Point mutants of a minibinder against a Ruminococcus FMN-binding protein

The starting design was an 89-residue minibinder modelled with helices 3 and 5 against its target, a pyridoxamine 5'-phosphate oxidase-related FMN-binding protein from Ruminococcus. Nothing was measured experimentally; all structures and effects on binding were computed.

Target sequence: MKQITEILKKVGVFYIATTDSNGDPHVRPFGAVAEIDGMTCICTSNQKKCFKEMMHHSRVEISGMCGEMEWIRLTADVVELDSDEVRAAFLEQCPQVRGLYSVGDGIFEVFELQDPECIKYSFNAPPENI

Starting design: FKDSGLTKKELVSLMKNLGGKSPETVERIAKEYKVDIKLVVSILSLFKMKGASKKEKEKVFSFLYDIRYDFDAEELLTLAEGYLKKIQQ

Modelled complex:
Amino acid sequence: MKQITEILKKVGVFYIATTDSNGDPHVRPFGAVAEIDGMTCICTSNQKKCFKEMMHHSRVEISGMCGEMEWIRLTADVVELDSDEVRAAFLEQCPQVRGLYSVGDGIFEVFELQDPECIKYSFNAPPENI
Amino acid sequence: FKDSGLTKKELVSLMKNLGGKSPETVERIAKEYKVDIKLVVSILSLFKMKGASKKEKEKVFSFLYDIRYDFDAEELLTLAEGYLKKIQQ
Repeated sequence: MKQITEILKKVGVFYIATTDSNGDPHVRPFGAVAEIDGMTCICTSNQKKCFKEMMHHSRVEISGMCGEMEWIRLTADVVELDSDEVRAAFLEQCPQVRGLYSVGDGIFEVFELQDPECIKYSFNAPPENI
Repeated sequence: FKDSGLTKKELVSLMKNLGGKSPETVERIAKEYKVDIKLVVSILSLFKMKGASKKEKEKVFSFLYDIRYDFDAEELLTLAEGYLKKIQQ
């Protein structure tokens, strides 16, 4: 789990693909990631479509460049952590989102990445399981 | 930024000079030009945390202007942070 958090921080801007109730894919950038009690965590607003998609269909795929010649594919189940202690810990680690979210605002939600499977690809080497 | 009515040049000029303004002034300007106050505050905070130069602020706002219709406030903040990190390297 610690390796997953570190690789996502190295990627910086990572893209999360979700599935809507019709089975159609949607993808968008994420950038805030934290490690809380050994869990890799991301956040979003409960007013966004991606929140509803993740609550409905938890398996997601994440991709992003972790170097000029390297990228990742990460699949995981996103599971909501509905705890104000977790929200506070997230904001401690990711101060860049404090202008958008606060504990108790009724919109800020944190998800853990469960059962992550991550493969790193490069132009010059075989794929590597992380 | 979406429905501000400003050109890119006007928006960049306005926004690059918001650092150091009072919260009341930032809120007034955000209302006047129909920009998301939470996004503006978040970007200004990002610039402070990262020590962004005036030139770097111009580049970030110009970039955000070009993509403003394609992303929500959180996504724009994420992309702003990513772009700022890259140009500061």

On binder helix 5, Glu75, Thr78 and Leu79 gathered around target Pro29 in a strand, while Glu74 and Leu77 lay against target Leu100. Binder Glu74 and the loop residue Asp72 formed salt bridges with target Lys48. From helix 3, binder Met49 reached Pro95 and Gln96 on a target helix.

1. With S45I, predicted binding improved. Ser45, on binder helix 3, had made no stable contact, whereas isoleucine packed against target Pro95, Gln96 and Arg98. Binder Val41 also met target Gly99, and binder Ser42 gained hydrogen bonds to the backbone of target Gln96 and Gly99. The larger hydrophobic side chain probably seated helix 3 against the target helix. This mutant became the parent.

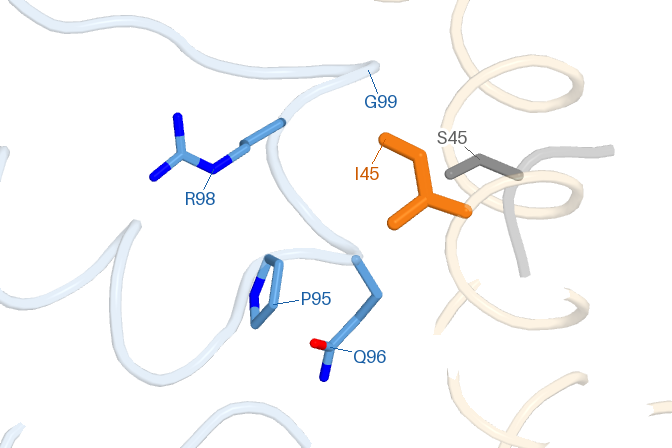
S45I beside target Pro95, Gln96, Arg98 and Gly99, with the old side chain gray, the new one orange and target residues blue. These views use one predicted model apiece and draw its polar contacts as dashes; the text follows the consensus of the predictions, so the two can differ.

2. The complex with the E10K mutant was predicted to be about as tight as the parent's. Glu10, on binder helix 1, had no lasting target contact, and lysine only grazed target Ser102, so the charge reversal was probably too peripheral to matter. The parent was kept.

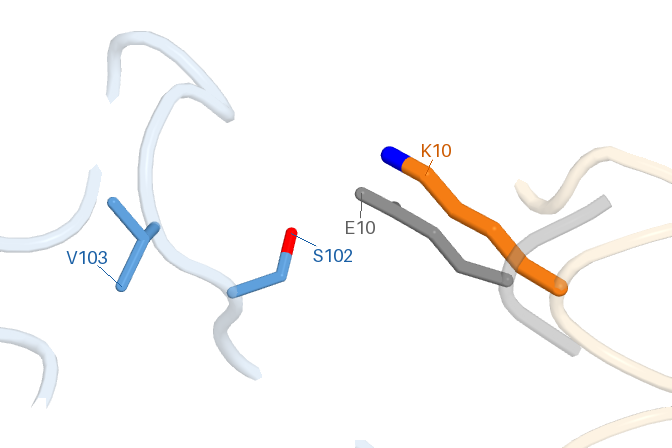
E10K with target Ser102 and Val103.

3. Bearing T78L, the binder was predicted to bind far less strongly. Like threonine, leucine at this helix 5 position touched target Val13, Pro29, Phe30 and Gly31, but it lost the hydrogen bond to the Gly31 backbone. Binder Asp72 also stopped packing against target Lys48. Leucine branches farther from the backbone than threonine, and that shape may have fitted poorly. The mutation was dropped.

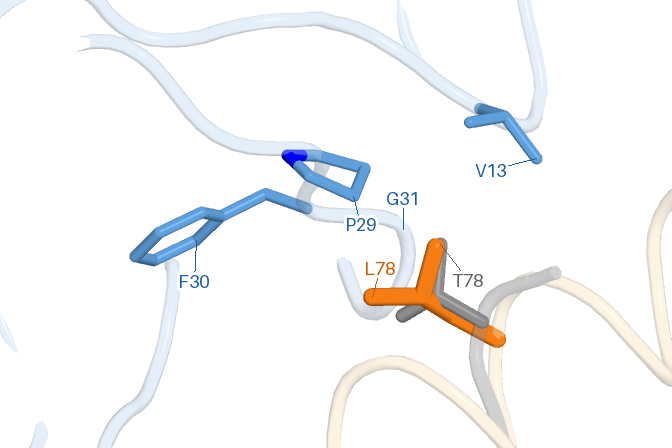
T78L with target Val13, Pro29, Phe30 and Gly31.

4. With L39E, modelled binding weakened. Both leucine and glutamate at this helix 3 position only brushed target Leu100, so the contacts did not explain the loss. The parent retained Leu39.

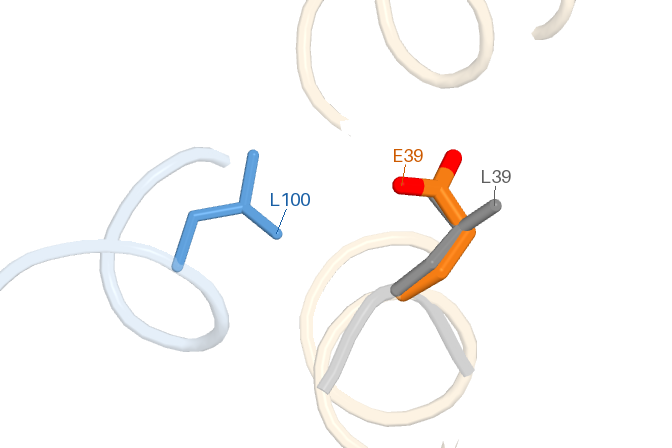
L39E with target Leu100.

5. The E81N complex was computed to be about as tight as the parent's. Glu81, on binder helix 5, had hydrogen-bonded to target Gln96, whereas the shorter asparagine found no stable partner. That bond apparently contributed little, perhaps because water competes for such groups. The parent was unchanged.

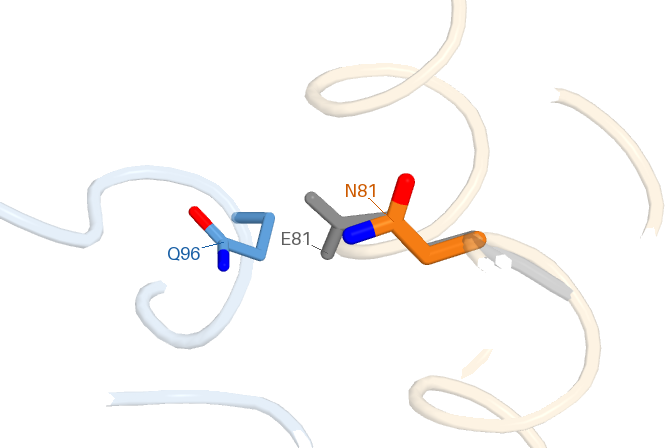
E81N with target Gln96.

6. Carrying T78I, the binder had essentially unchanged predicted affinity. Isoleucine still lay against target Val13, Pro29, Phe30 and Gly31 but gave up the backbone hydrogen bond, as leucine had. Since isoleucine shares threonine's branched beta carbon, shape seemed to matter more here than the hydroxyl. The parent kept Thr78.

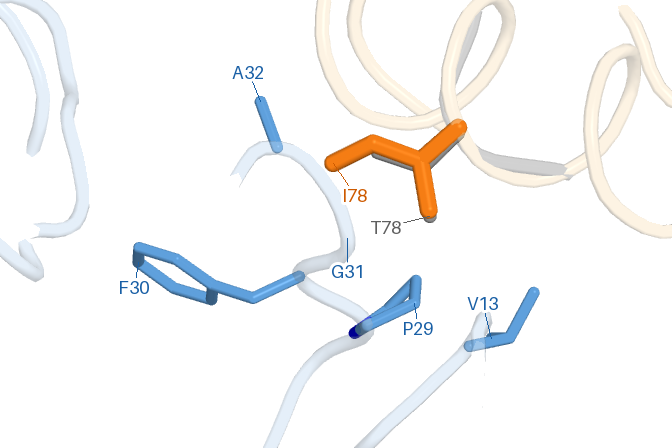
T78I with target Val13, Pro29, Phe30, Gly31 and Ala32.

7. With I45A, predicted binding weakened sharply. Binder Ile45 had rested on target Pro95, Gln96 and Arg98, while alanine scarcely reached Pro95 and Gln96. Together with the original serine, this suggested that a small side chain could not fill the space between the helices. Isoleucine was retained.

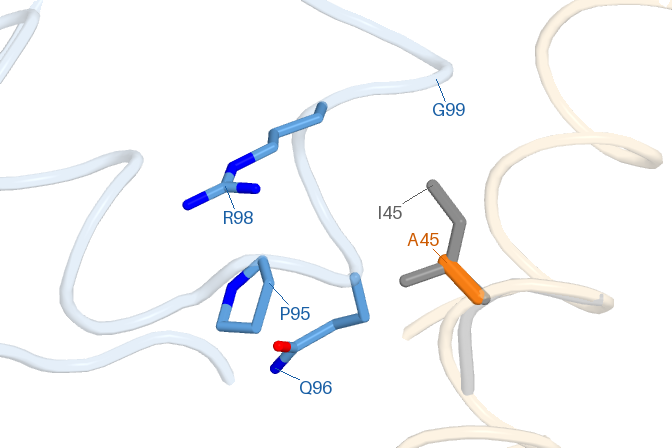
I45A with target Pro95, Gln96, Arg98 and Gly99.

8. The E75W complex was predicted to be far weaker than the parent's. Tryptophan on helix 5 touched target Arg28 and Pro29, as glutamate had, but binder Phe71 lost contact with that proline. The bulky ring may have crowded the site, and the mutation also removed a negative charge beside the arginine. It was not carried forward.

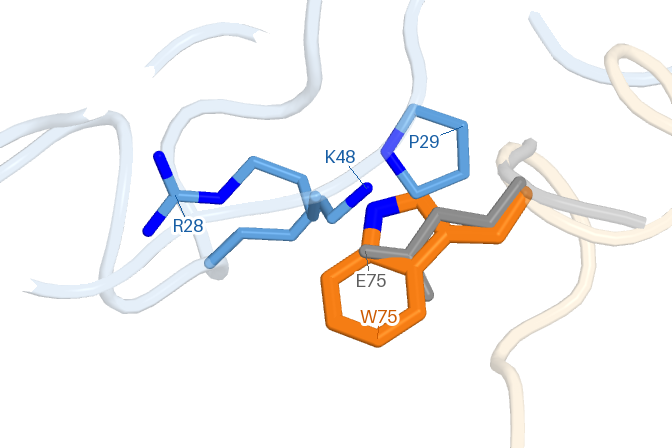
E75W with target Arg28, Pro29 and Lys48.

9. Bearing L18Y, the binder was predicted to bind more strongly. Leu18, on binder helix 1, had made no persistent contact; tyrosine packed against target Pro95 and Arg98 and hydrogen-bonded to the arginine. Its long ring and hydroxyl apparently extended the interface enough to outweigh the contacts lost by binder Phe71 and Glu74 with target Pro29 and Leu100, respectively. S45I/L18Y became the parent.

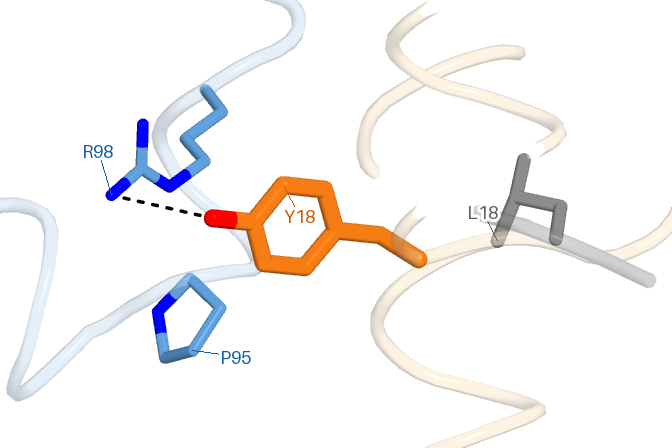
L18Y with target Pro95 and Arg98, the old binder superimposed on the new pose.

10. With I45L, computed binding weakened. In this parent, Ile45 lay against target Pro95 and Gln96, whereas leucine met target Arg98 instead. Binder Leu14 lost its contact with that arginine, and binder Tyr18 lost both its hydrogen bond to it and its packing with target Pro95. Hydrophobic bulk alone thus seemed insufficient, and isoleucine stayed.

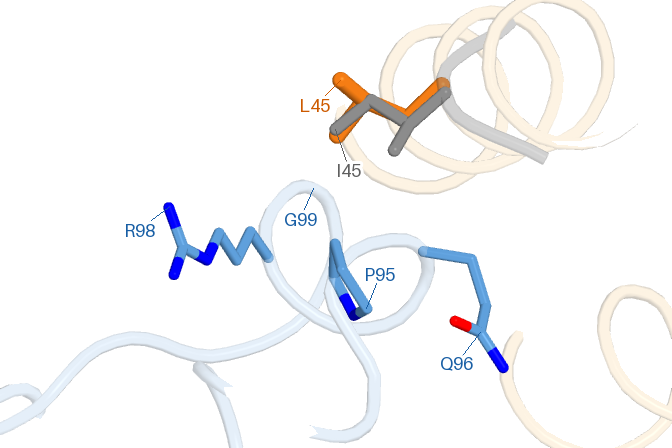
I45L with target Pro95, Gln96, Arg98 and Gly99.

11. The E74R complex was modelled as much less tight than the parent's. Glu74, on binder helix 5, had hydrogen-bonded to target Thr44 and Tyr101 and paired with target Lys48. Arginine touched target Ser45, Leu100 and Tyr101, but lost those bonds and put a positive charge near the lysine. A new salt bridge from binder Glu75 to that lysine apparently could not compensate. The mutation was discarded.

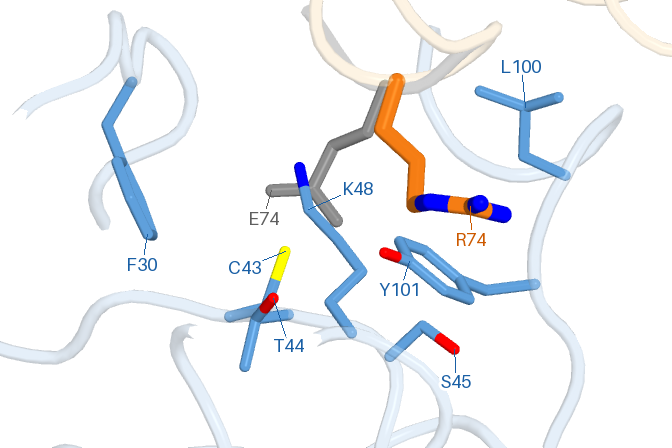
E74R with target residues including Thr44, Ser45, Lys48, Leu100 and Tyr101.

12. Carrying D72Y, the binder was expected to bind far less strongly. Asp72, in a binder loop, had packed and formed a salt bridge with target Lys48. The mutant could not be placed reliably, leaving tyrosine's contacts unknown, though loss of the charge pair was a plausible cause. Aspartate was kept.

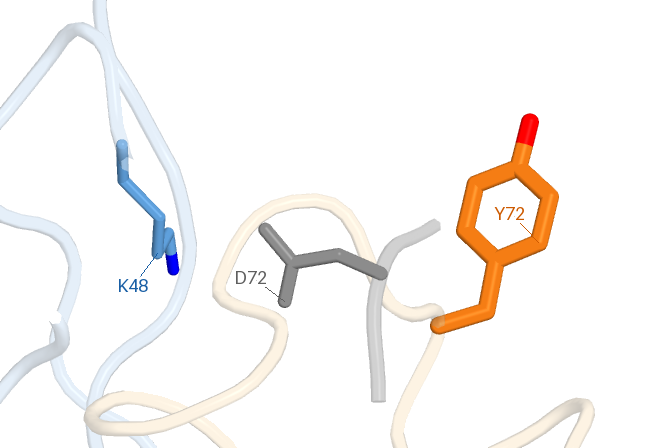
D72Y with target Lys48, the mutant superimposed on the parent's pose.

13. With S42N, predicted binding fell steeply. Ser42, on binder helix 3, had hydrogen-bonded to the backbone of target Gln96, Gly99 and Leu100; asparagine bonded and packed only with the glycine. Binder Leu14 and Tyr18 lost the same contacts as in I45L. The amide was probably too large for the hydroxyl's niche, and the parent stood.

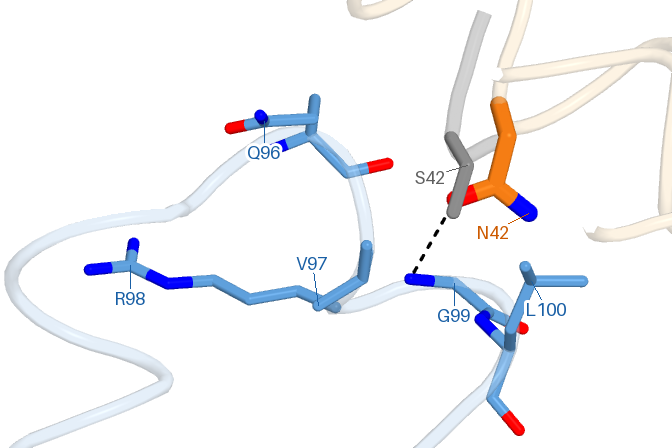
S42N with target Gln96 through Leu100.

14. The S42V complex was predicted to be far weaker than the parent's. Valine, which has no hydroxyl to bond with the target backbone, made no stable contact, and the binder shifted. Its Phe71 and Glu74 regained target Pro29 and Leu100, respectively, but the helix 1 losses recurred. Even a modest nonpolar group seemed unsuitable, so serine remained.

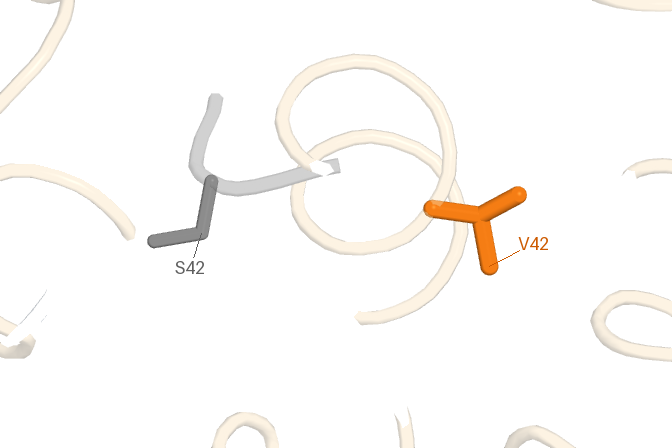
S42V, with the old binder superimposed on the new pose and no target residue near enough to draw.

15. Bearing K38N, the binder was computed to bind less strongly. Lys38, on binder helix 3, had leaned on target Leu100, while asparagine only skimmed target Gly99 and Leu100. Lysine's long aliphatic stem probably supplied packing that a short amide could not. The mutation was set aside.

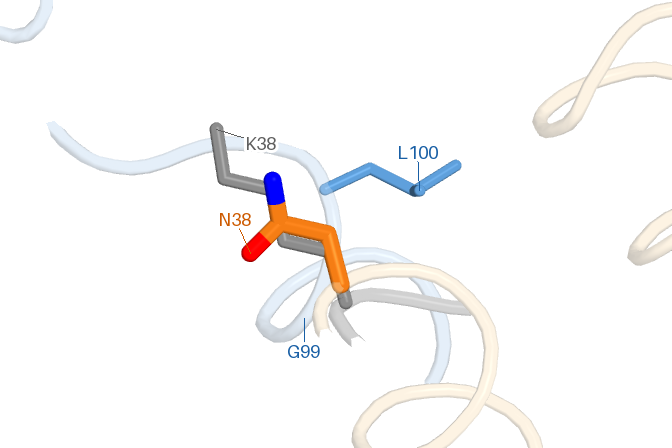
K38N with target Gly99 and Leu100.

16. With S42L, modelled binding weakened greatly. Leucine replaced serine's backbone hydrogen bonds with no lasting contact. The binder shifted, with the same gains and losses as in S42V, plus packing of its Glu81 against target Gln96. Every replacement tried here pointed to a need for a small hydrogen-bond donor, and serine was retained.

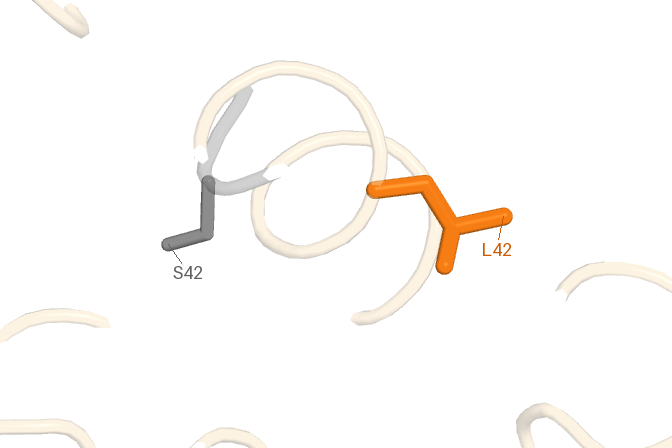
S42L, with the old binder overlaid on the new pose and no target residue within drawing range.

17. The L77H complex was predicted to be much less tight than the parent's. Histidine on helix 5 touched target Gln96 and Leu100, as leucine had. However, binder Ser42 lost its bonds to target Gly99 and Leu100, and binder Ile45 left target Pro95. The flat, polar ring may have unsettled the seating of helix 3. The parent kept Leu77.

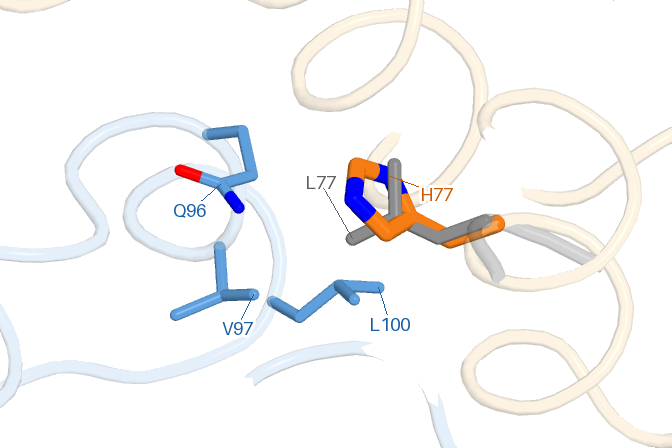
L77H with target Gln96, Val97 and Leu100.

The best design was S45I/L18Y, which had a confidently modelled interface and was predicted to bind far more strongly than the starting design.

Final design: FKDSGLTKKELVSLMKNYGGKSPETVERIAKEYKVDIKLVVSILILFKMKGASKKEKEKVFSFLYDIRYDFDAEELLTLAEGYLKKIQQ

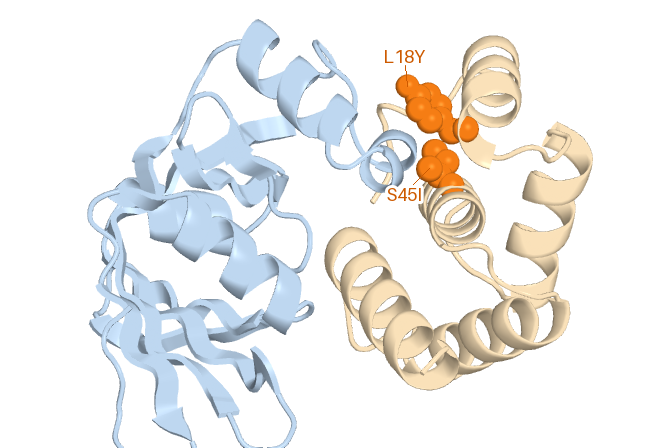
The final complex, with the target pale blue, the binder pale orange and the S45I/L18Y side chains as orange spheres.

The predictions favored a close fit around the target helix from Pro95 to Leu100. On the binder, this meant serine at 42 to bond with the target backbone, isoleucine at 45 to fill the adjacent space, and tyrosine at 18 to reach target Pro95 and Arg98, with the long Lys38 and aliphatic Leu77 covering target Leu100. They also favored acidic residues at binder positions 72 and 74 facing target Lys48, and beta-branched threonine or isoleucine at 78 against the target strand. Binder positions 10 and 81 tolerated the mutations tried. The changes to avoid in the binder were a larger residue at 42, a small one at 45, leucine at 45 or 78, loss of either acid at 72 or 74, asparagine at 38, glutamate at 39, tryptophan at 75 and histidine at 77.